An antibody Fv against a YdhG-like domain: a study in substitutions

The target is a YdhG-like domain-containing protein, and the chain considered here may be one domain of a larger protein.

Target sequence: MAQRYDTVDEYVASFPVEVQVKLQAMRATVRAAAPAAVELISYGMPTYKLHGRALVHFAGWTSYLSLYPTPAEDGTDGALERELRPYRATKATARFPLDRELPLPLVARIVEALLRQREDGLGS

The binder is an antibody Fv, one heavy and one light variable domain, numbered sequentially along each chain.

Starting binder, heavy then light chain: VH: EVQLVESGGGLVQPDGSLRLSCAVSGYTFRKYTSWNWIRQTPGKGLEWVASVNGLGHTRYNPSVKGRITISRDGSKNTFYLQMNSLRAEDTAVYYCAKLASGDGPDYFDVWGQGTLVTVSS VL: DIQLTQSPSSLSASVGDRVTITCRASKSVEIFGDKFLNWYQQKPGRAPKLLIYAGSTLQSGVPSRFSGSGSGTDFTLTISSLQPEDFATYYCQQGFFNSITFGQGTKVEIK

Predicted starting complex, target first:
Amino acid sequence: MAQRYDTVDEYVASFPVEVQVKLQAMRATVRAAAPAAVELISYGMPTYKLHGRALVHFAGWTSYLSLYPTPAEDGTDGALERELRPYRATKATARFPLDRELPLPLVARIVEALLRQREDGLGS
Amino acid sequence: EVQLVESGGGLVQPDGSLRLSCAVSGYTFRKYTSWNWIRQTPGKGLEWVASVNGLGHTRYNPSVKGRITISRDGSKNTFYLQMNSLRAEDTAVYYCAKLASGDGPDYFDVWGQGTLVTVSS
Amino acid sequence: DIQLTQSPSSLSASVGDRVTITCRASKSVEIFGDKFLNWYQQKPGRAPKLLIYAGSTLQSGVPSRFSGSGSGTDFTLTISSLQPEDFATYYCQQGFFNSITFGQGTKVEIK
């Protein structure tokens, strides 16, 4: 870890102002999609835990934002995966270039898919 | 084709100052593209020194804090390393380098040829 | 900060040999398979040249005899059949969370 942060506010403040705007937009979108999740820092990045388990993380880098994990391809509808695929860097990673507008509706849908997969994996 | 060319190296006395320049061609400065100085000595190998991006945001290696300033001329495709209070341990080949944009973790995809800075002892 | 230790510091090998260089990070440089470890080749008198980024992705124009592998804290650069032009010093570098550090280098000598 290059730097320790205690809160997401501290984490965001460590970035250039223009990146802070985009990080706050990502943060607001994730929080709105998962309002029951607890916000904290884990692995040196913003993390959202639901019922004691991490649901989603995001991080800022020099030229992009990342989001972890992406939902499994076979656990999403075709429309979501088609929209996500241009941003998918690994099976579990999405990267959103800072030089472009963040696809916040897609971020919301990703978080919603992760919530559904969490619920399906618990049964009922 | 992106090219980076360093200039301004040479021999300098201890406690002296020197300004290095990096001329960039084949690439227009963009907001989030990071431009870097990396130095190399036989004893310490490769060491990242400083970065600046298209928004003017700067970062520094703690080992050079207070003595080194990176800057960018927005009207030119050029960035600079101002080095003050030079010491023998600052003797190195100084490279300018570009971080890759948007495609992955921070890695340096284009490097200049380097310019030698020698601080006489 | 994250320290990178390469092994060996130097080696001698013959043309055609398989060469393996390791890089160990003092802390993990991986998040969900996203790997923040890169490899460079530097020939005498020249600037470093990117070989591999993101652990295992080969840079355009780099011969396929070069490969990268590993995860977490342990990464490997392999040259499957050493060629005369591969005489160089090799460096790993990490770019995890706004931290940039390099390994100390591995000098590969022919013969």
């Amino acid at each position: 870890m290059a730097q320790r942060y205690d809160t997401v506010d501290e984490y965001v403040a460590s970035f250039p102002v223009e990146v802070q705007v985009k990080l706050q937009a990502m943060r607001a979108t994730v929080r709105a999609a998962a309002p029951a999740a607890v916000e904290l820092i884990s692995y040196g990045m913003p993390t959202y835990k639901l019922h004691g388990r991490a649901l989603v993380h995001f991080a800022g880098w020099t030229s992009y934002l990342s989001l972890y994990p992406t939902p499994a391809e076979d656990g999403t509808d075709g429309a979501l995966e088609r929209e996500l695929r241009p941003y998918r860097a690994t099976k579990a990673t999405a990267r959103f270039p800072l030089d472009r507008e963040l696809p916040l509706p897609l971020v919301a849908r990703i978080v919603e898919a992760l919530l559904r997969q969490r619920e399906d994996g618990l049964g009922s | 084709e992106v090219q980076l060319v360093e200039s301004g190296g040479g021999l300098v006395q201890p406690d002296g100052s020197l300004r290095l320049s990096c001329a960039v061609s084949g690439y227009t400065f963009r907001k989030y593209t990071s431009w870097n100085w990396i130095r190399q000595t036989p004893g310490k190998g490769l060491e990242w020194v400083a970065s600046v991006n298209g928004l003017g945001h700067t970062r520094y290696n703690p080992s050079v804090k207070g003595r080194i300033t990176i800057s960018r001329d927005g009207s030119k495709n050029t960035f600079y390393l101002q080095m003050n209070s030079l010491r023998a341990e600052d003797t190195a080949v100084y490279y300018c380098a570009k971080l890759a944009s948007g495609d992955g973790p921070d890695y340096f995809d284009v490097w200049g040829q380097g310019t030698l800075v020698t601080v006489s002892s | 900060d994250i320290q990178l230790t390469q092994s060996p510091s130097s080696l001698s090998a013959s043309v055609g040999d398989r060469v393996t260089i390791t890089c160990r990070a003092s802390k993990s440089v991986e998040i969900f398979g996203d790997k923040f470890l890169n490899w460079y080749q530097q020939k005498p008198g020249r600037a470093p040249k990117l070989l591999i980024y993101a652990g295992s992705t080969l840079q355009s124009g780099v011969p396929s005899r070069f490969s990268g592998s590993g995860s977490g804290t342990d990464f490997t650069l392999t040259i499957s059949s050493l060629q005369p032009e591969d005489f160089a010093t090799y460096y790993c570098q990490q770019g995890f969370f706004n931290s940039i550090t390099f390994g100390q280098g591995t000098k590969v000598e022919i013969k």

The site on the target combines a helix bearing Glu18, strands bearing Met45, His57, Tyr64, Tyr68 and Arg95, and loops that include Trp61, Thr62, Ser63, Pro69, Leu98 and Asp99. It therefore offers aromatic surface, small polar groups and charges of both signs. In the starting binder, the heavy chain mostly faces the helix and the loops around Ser63 and Asp99, while light-chain aromatics cover much of the strand surface. Every structure and every binding effect described here is computed by a prediction model; none has been measured in a laboratory. Each design below is compared with the incumbent, the best design up to that point.

The first design changes heavy Asp106 to Ser, in CDR-H3. Think of this substitution as a neutral edit for predicted binding; the incumbent stays. Asp106 hydrogen-bonds to target Thr62, whereas Ser106 makes only slight contact with it. Light Phe96 also loses its packing on target Trp61, and light Phe97 its packing on target Met45. The unchanged prediction suggests that the polar contact at Thr62 contributes little in this setting.

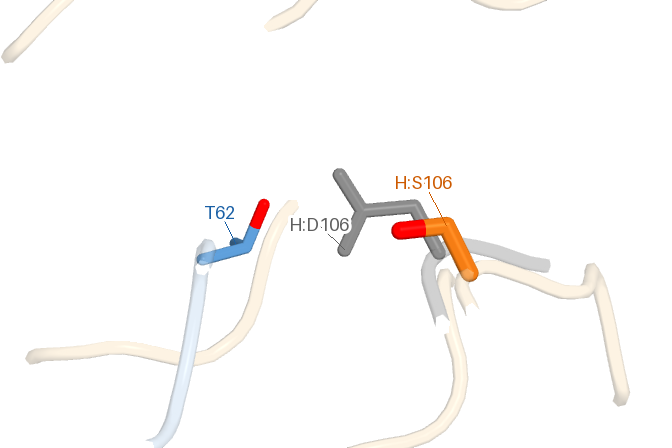
Heavy Asp106 (gray) changed to Ser (orange), with target Thr62 in blue. Dashes in these pictures mark polar contacts in a single prediction; a bond that most other predictions lack is treated as absent in the text.

The next design combines heavy Pro105 to Glu in CDR-H3, light Phe36 to Tyr in CDR-L1 and light Phe97 to Leu in CDR-L3. Relative to the incumbent, the trio is predicted to favor complex formation with the target, and it becomes the new incumbent. Pro105 only grazes target Tyr64 and Arg95; Glu105 hydrogen-bonds to the side chain and backbone of target Ser63 and packs on Ser63 and Tyr64. Light Tyr36 keeps the packing on target Trp61 and adds a hydrogen bond to target Tyr68. Leu97 still packs on Met45 and Trp61, exchanging Ala59 for Gly44. Heavy Asp106 loses its bond to Thr62. The new polar contacts probably help, but the three substitutions cannot be credited separately.

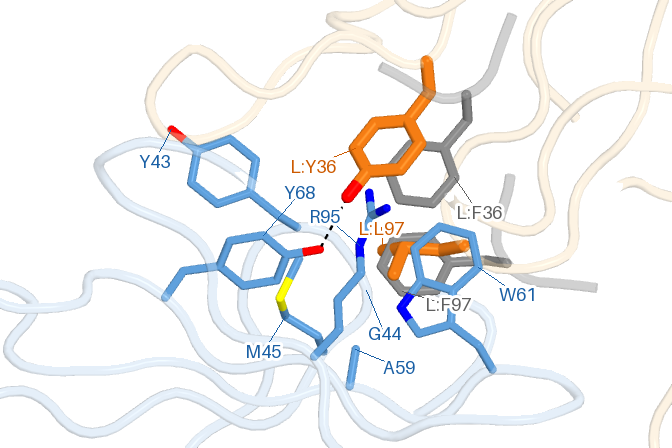
Light Phe97 to Leu and light Phe36 to Tyr, near target Tyr43, Gly44, Met45, Ala59, Trp61, Tyr68 and Arg95.

Another design brings together heavy Tyr32 to Gly in CDR-H1 and, in CDR-H3, heavy Glu105 to Val and heavy Asp106 to Phe. Engagement of the target by this variant is predicted to wane severely, and the incumbent stays. Tyr32 had packed on target Ser63, Leu98 and Asp99, and Glu105 had bonded to Ser63; Asp106 had no steady contact. The model settles on no reliable arrangement for the variant, so its new contacts cannot be read. Gly has no side chain to replace the Tyr ring and Val cannot form side-chain hydrogen bonds, which may explain the loss, though the shares are unknown.

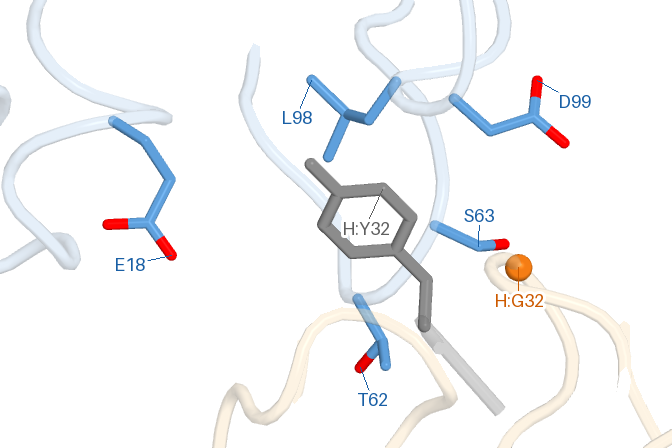
Heavy Tyr32 to Gly, near target Glu18, Thr62, Ser63, Leu98 and Asp99.

The following design pairs heavy Gly104 to Asp in CDR-H3 with light Gly95 to Lys in CDR-L3. Annotation for the binder: the pair makes it bind the target far worse, by prediction, and the incumbent stays. Yet the listed contacts look favorable. Gly104 lies lightly against target Tyr64 and Arg95, and Asp104 gains a hydrogen bond from its backbone to Arg95. Light Lys95 gains one to target Thr62, while light Asn98 loses its bond to the backbone of target Gly60. These contacts do not explain so large a drop, nor show which substitution causes it.

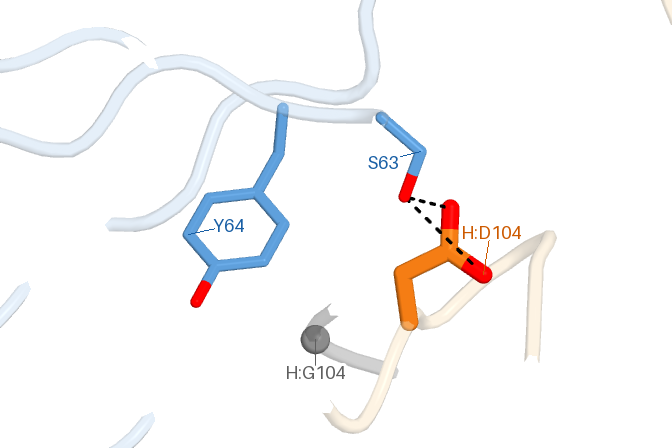
Heavy Gly104 to Asp, with the earlier binder laid onto the new pose, near target Ser63 and Tyr64.

Next come heavy Arg59 to Val in CDR-H2 and heavy Asp103 to Ser in CDR-H3. Put simply, the pair is predicted to make this binder stick to the target just as before, so it is not carried forward. Arg59 makes only a marginal contact with target Thr62, and Val59 makes none that persists. Asp103 lies near target Arg95; Ser103 forms a backbone hydrogen bond to it. Neither residue had much contact to lose, which fits the flat result.

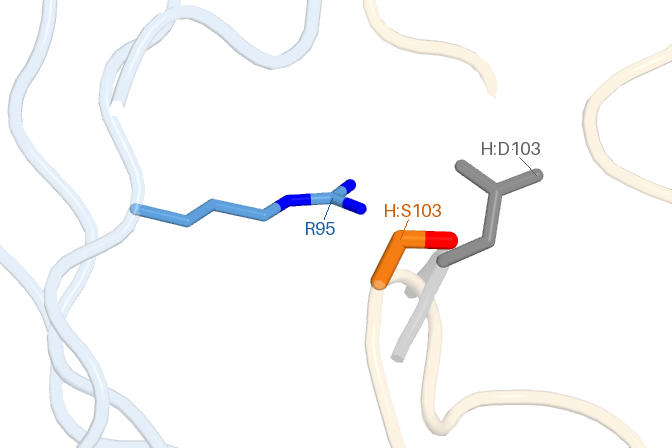
Heavy Asp103 to Ser, near target Arg95.

A single substitution follows: heavy Asn53 to Gly, in CDR-H2. Here it raises predicted binding, and the design becomes the incumbent. Neither Asn53 nor Gly53 steadily touches the target, so the changes appear at neighboring residues. Heavy Tyr32 now hydrogen-bonds to the backbone of target Leu98, heavy Leu55 adds packing on target Pro16, and heavy His57 bonds to the backbone of target Ser14. Light Asn98 loses its bond to Gly60. The smaller residue may let the heavy-chain loops fit more closely, an indirect effect.

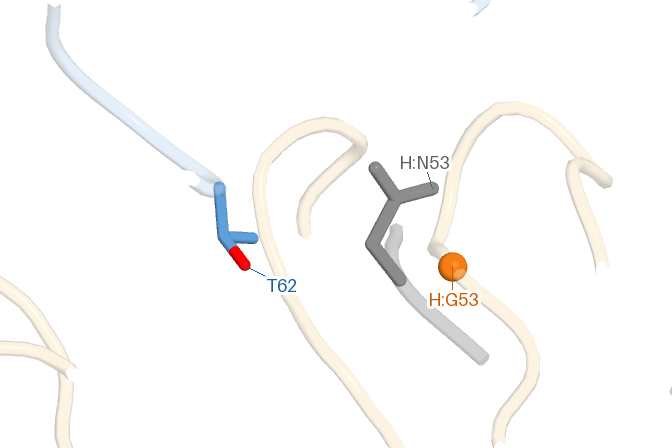
Heavy Asn53 to Gly, with target Thr62.

Heavy Glu105 to Ile, in CDR-H3, is tested alone. Think of it as a severe downgrade to predicted binding; the incumbent stays. Glu105 now bonds to the backbones of target Thr62 and Ser63 and to the Ser63 side chain, forms a backbone hydrogen bond to target Tyr64, and packs on all three residues. With Ile105 the predicted pose is unreliable. Ile is greasy and cannot supply the side-chain hydrogen bonds, a likely reason for the loss.

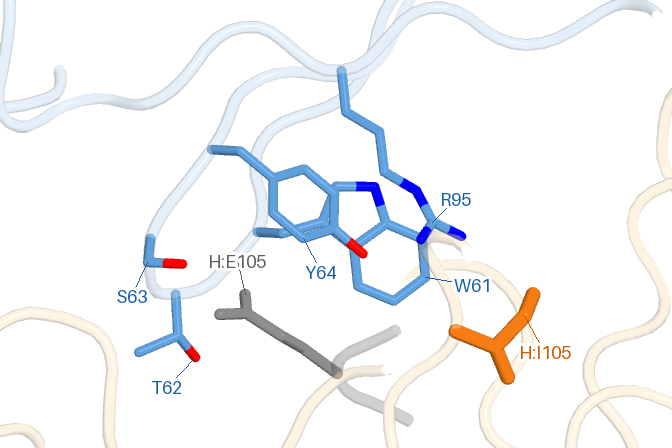
Heavy Glu105 to Ile, laid onto the earlier design's pose, near target Trp61, Thr62, Ser63, Tyr64 and Arg95.

Light Phe32 to Met, in CDR-L1, is also a lone substitution. Relative to the incumbent, it is predicted to disfavor complex formation strongly, and it is set aside. Phe32 packs on target His57, Tyr68 and Pro69; Met32 retains only Pro69. Both side chains are hydrophobic, but Met lacks an aromatic ring, which probably matters beside His57 and Tyr68.

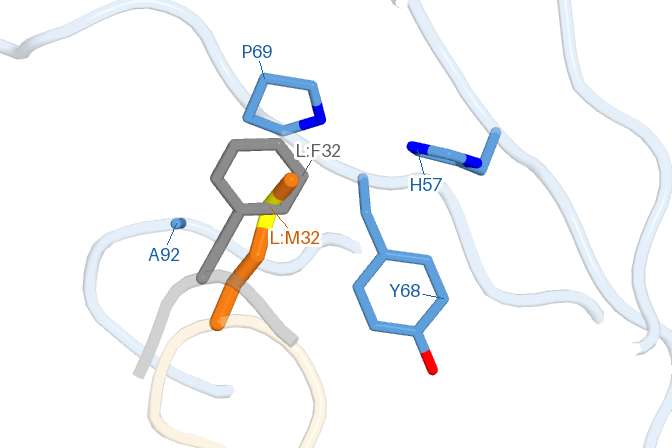
Light Phe32 to Met, near target His57, Tyr68, Pro69 and Ala92.

The next design joins heavy Glu105 to Asp in CDR-H3 with light Leu97 to Phe in CDR-L3. Engagement of the target by this variant is predicted to intensify, and it becomes the incumbent. Asp105 keeps the hydrogen bonds to Thr62, Ser63 and Tyr64 and packs on Trp61, Thr62 and Tyr64. Leu97 packs on target Tyr43, Gly44 and Met45, Phe97 on Tyr43 alone. Nearby, heavy Ser101 gains a hydrogen bond to Ser63, as does the backbone of heavy Gly102. The shorter acid may suit this loop better, but the paired substitution leaves that unproven.

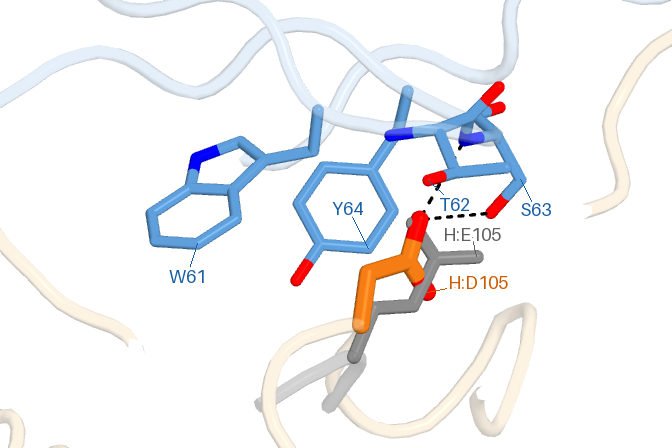
Heavy Glu105 to Asp, near target Trp61, Thr62, Ser63 and Tyr64.

Three heavy-chain substitutions come next: Lys31 to Asn and Tyr32 to Thr in CDR-H1, with Asp103 to Tyr in CDR-H3. Annotation for the binder: together they make it bind the target far worse, by prediction, and the incumbent stays. Lys31 forms a salt bridge with target Glu18. Tyr32 bonds to Glu18 and to the backbone of Leu98, and packs on Ser63, Leu98 and Asp99. Asp103 has little contact with Arg95. No dependable pose emerges for the variant. Thr is too small to cover what Tyr32 covers, a plausible contributor among three.

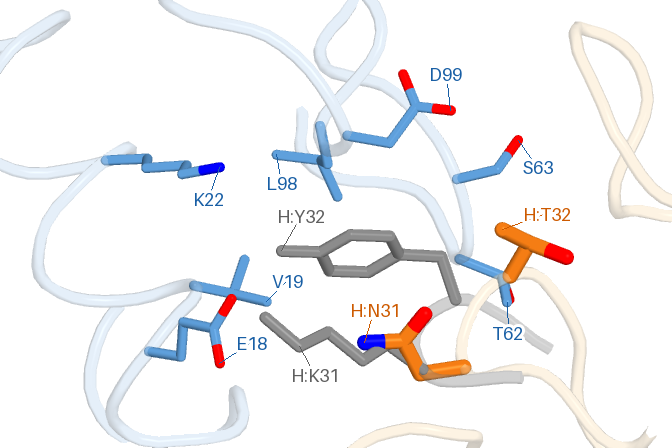
Heavy Tyr32 to Thr and heavy Lys31 to Asn, laid onto the earlier design's pose, near target Glu18, Val19, Lys22, Thr62, Ser63, Leu98 and Asp99.

Another trio comprises heavy Tyr32 to Phe in CDR-H1, heavy Gly104 to Arg in CDR-H3 and light Phe32 to Leu in CDR-L1. Put simply, it is predicted to make this binder stick to the target less tightly, and the incumbent stays. Heavy Phe32 keeps the packing and adds Val19, but loses the hydrogen bonds to Glu18 and Leu98. Arg104 packs on target Arg95, placing like charges close together. Light Leu32 gives up His57, keeps Tyr68 and Pro69, and adds Ala92. Some contacts are gained elsewhere, including one from light Tyr36 to Arg95. The charge clash is one likely cost, but no single substitution can be blamed.

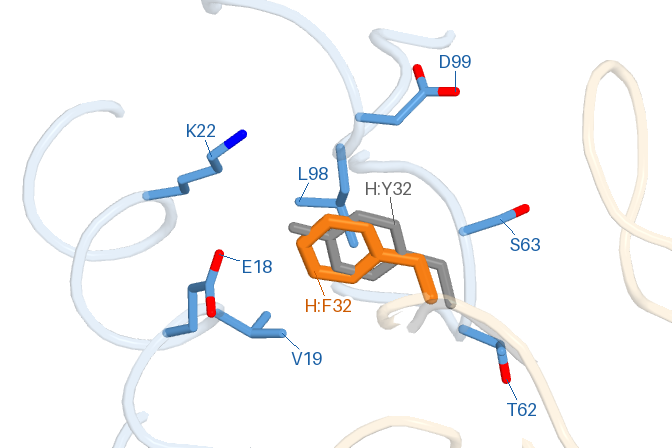
Heavy Tyr32 to Phe, near target Glu18, Val19, Lys22, Thr62, Ser63, Leu98 and Asp99.

The next pair is heavy Tyr32 to Met in CDR-H1 and light Gly95 to Tyr in CDR-L3. Here the pair lowers predicted binding drastically, and the incumbent stays. Heavy Tyr32 has the packing and hydrogen bonds already described; light Gly95 merely brushes target Trp61. The variant yields no trustworthy pose, so its contacts are unknown. Met has neither the ring nor the hydroxyl of Tyr, which may contribute, but the large side chain at light 95 could matter too.

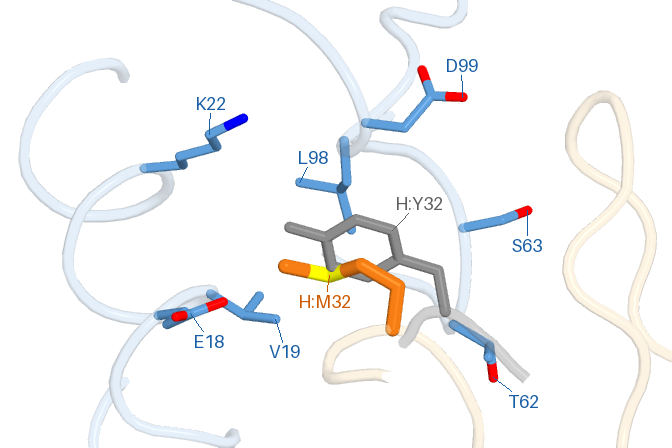
Heavy Tyr32 to Met, near target Glu18, Val19, Lys22, Thr62, Ser63, Leu98 and Asp99.

A further design changes heavy Asp105 to Ile in CDR-H3, together with light Ile31 to Ser and light Tyr36 to Asn in CDR-L1. Think of this trio as a steep downgrade to predicted binding; the incumbent stays. Asp105 carries the hydrogen bonds to Thr62 and Ser63. Light Ile31 packs on Tyr43, Met45, His57 and Tyr68, while light Tyr36 packs on Trp61 and bonds to Tyr68. The pose is again unreliable. The trio swaps polar for greasy at one position and greasy for polar at another, a probable mismatch on both counts, though the effects are not separated.

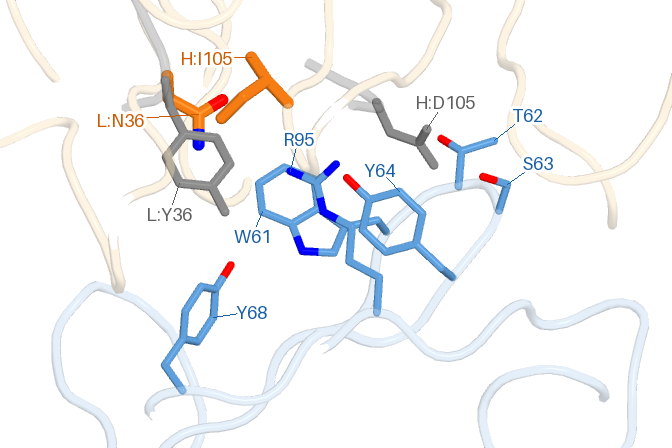
Heavy Asp105 to Ile and light Tyr36 to Asn, laid onto the earlier design's pose, near target Trp61, Thr62, Ser63, Tyr64, Tyr68 and Arg95.

Heavy Lys31 to Asn in CDR-H1 returns, now with light Ser99 to Ile in CDR-L3. Relative to the incumbent, the pair is predicted to leave complex formation with the target unaffected, and it is not carried forward. Lys31 loses its salt bridge with Glu18, heavy Tyr32 loses its bond to the same residue, and light Ser99 gives up its packing on target Ala2. Losing these contacts costs nothing visible, so the charge pairing at Glu18 appears to add little here.

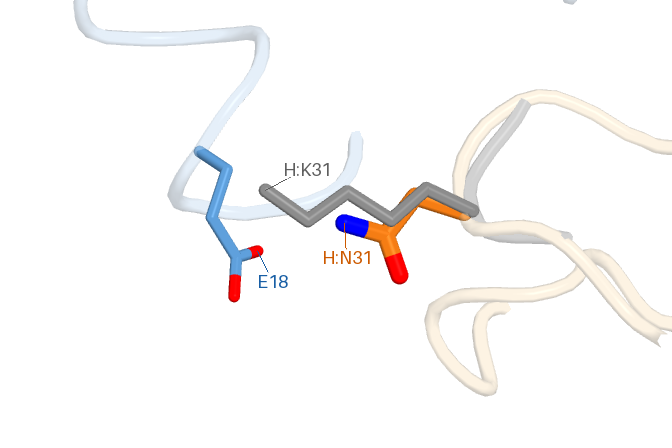
Heavy Lys31 to Asn, near target Glu18.

The best design overall is therefore the one that introduced heavy Asp105 and restored light Phe97. It differs from the start by heavy Asn53 to Gly, heavy Pro105 to Asp and light Phe36 to Tyr, and is predicted to bind far better than the starting binder.

Final binder, heavy then light chain: VH: EVQLVESGGGLVQPDGSLRLSCAVSGYTFRKYTSWNWIRQTPGKGLEWVASVGGLGHTRYNPSVKGRITISRDGSKNTFYLQMNSLRAEDTAVYYCAKLASGDGDDYFDVWGQGTLVTVSS VL: DIQLTQSPSSLSASVGDRVTITCRASKSVEIFGDKYLNWYQQKPGRAPKLLIYAGSTLQSGVPSRFSGSGSGTDFTLTISSLQPEDFATYYCQQGFFNSITFGQGTKVEIK

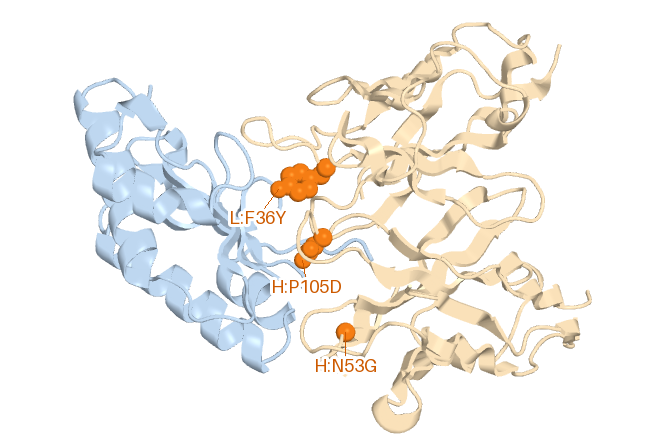
The whole final complex, target in pale blue and binder in pale orange, with the side chains that differ from the start as orange spheres.

What this target wants, as far as the predictions go, is a polar anchor on one side and an aromatic surface on the other. At heavy 105 they favor a short acidic residue that hydrogen-bonds to Thr62 and Ser63. Ile alone fails there, and Val and Ile also appear in failing combinations. At heavy 32 they favor Tyr, which packs on Ser63, Leu98 and Asp99 and also hydrogen-bonds; every design replacing it fares worse, though always with other changes present. At light 32 they favor Phe against His57, Tyr68 and Pro69, since Met alone is costly. Light Tyr36, against Trp61 and Tyr68, and light Ile31, on the neighboring hydrophobic patch, look worth keeping, with less certainty.

Heavy Gly53 helps without touching the target, a reminder that loop residues can act through their neighbors. Heavy Gly104 and light Gly95 are best left alone: designs with larger residues there all fare worse, though never with one change in isolation. Other positions look forgiving. Light 97 accepts Leu or Phe in improving designs, and polar replacements at heavy 31, 103 and 106 can leave the prediction unchanged. The predictions therefore favor protecting the hydrogen bonds at Ser63 and the aromatic packing at Tyr68, and avoiding greasy side chains at heavy 105 and added positive charge beside Arg95.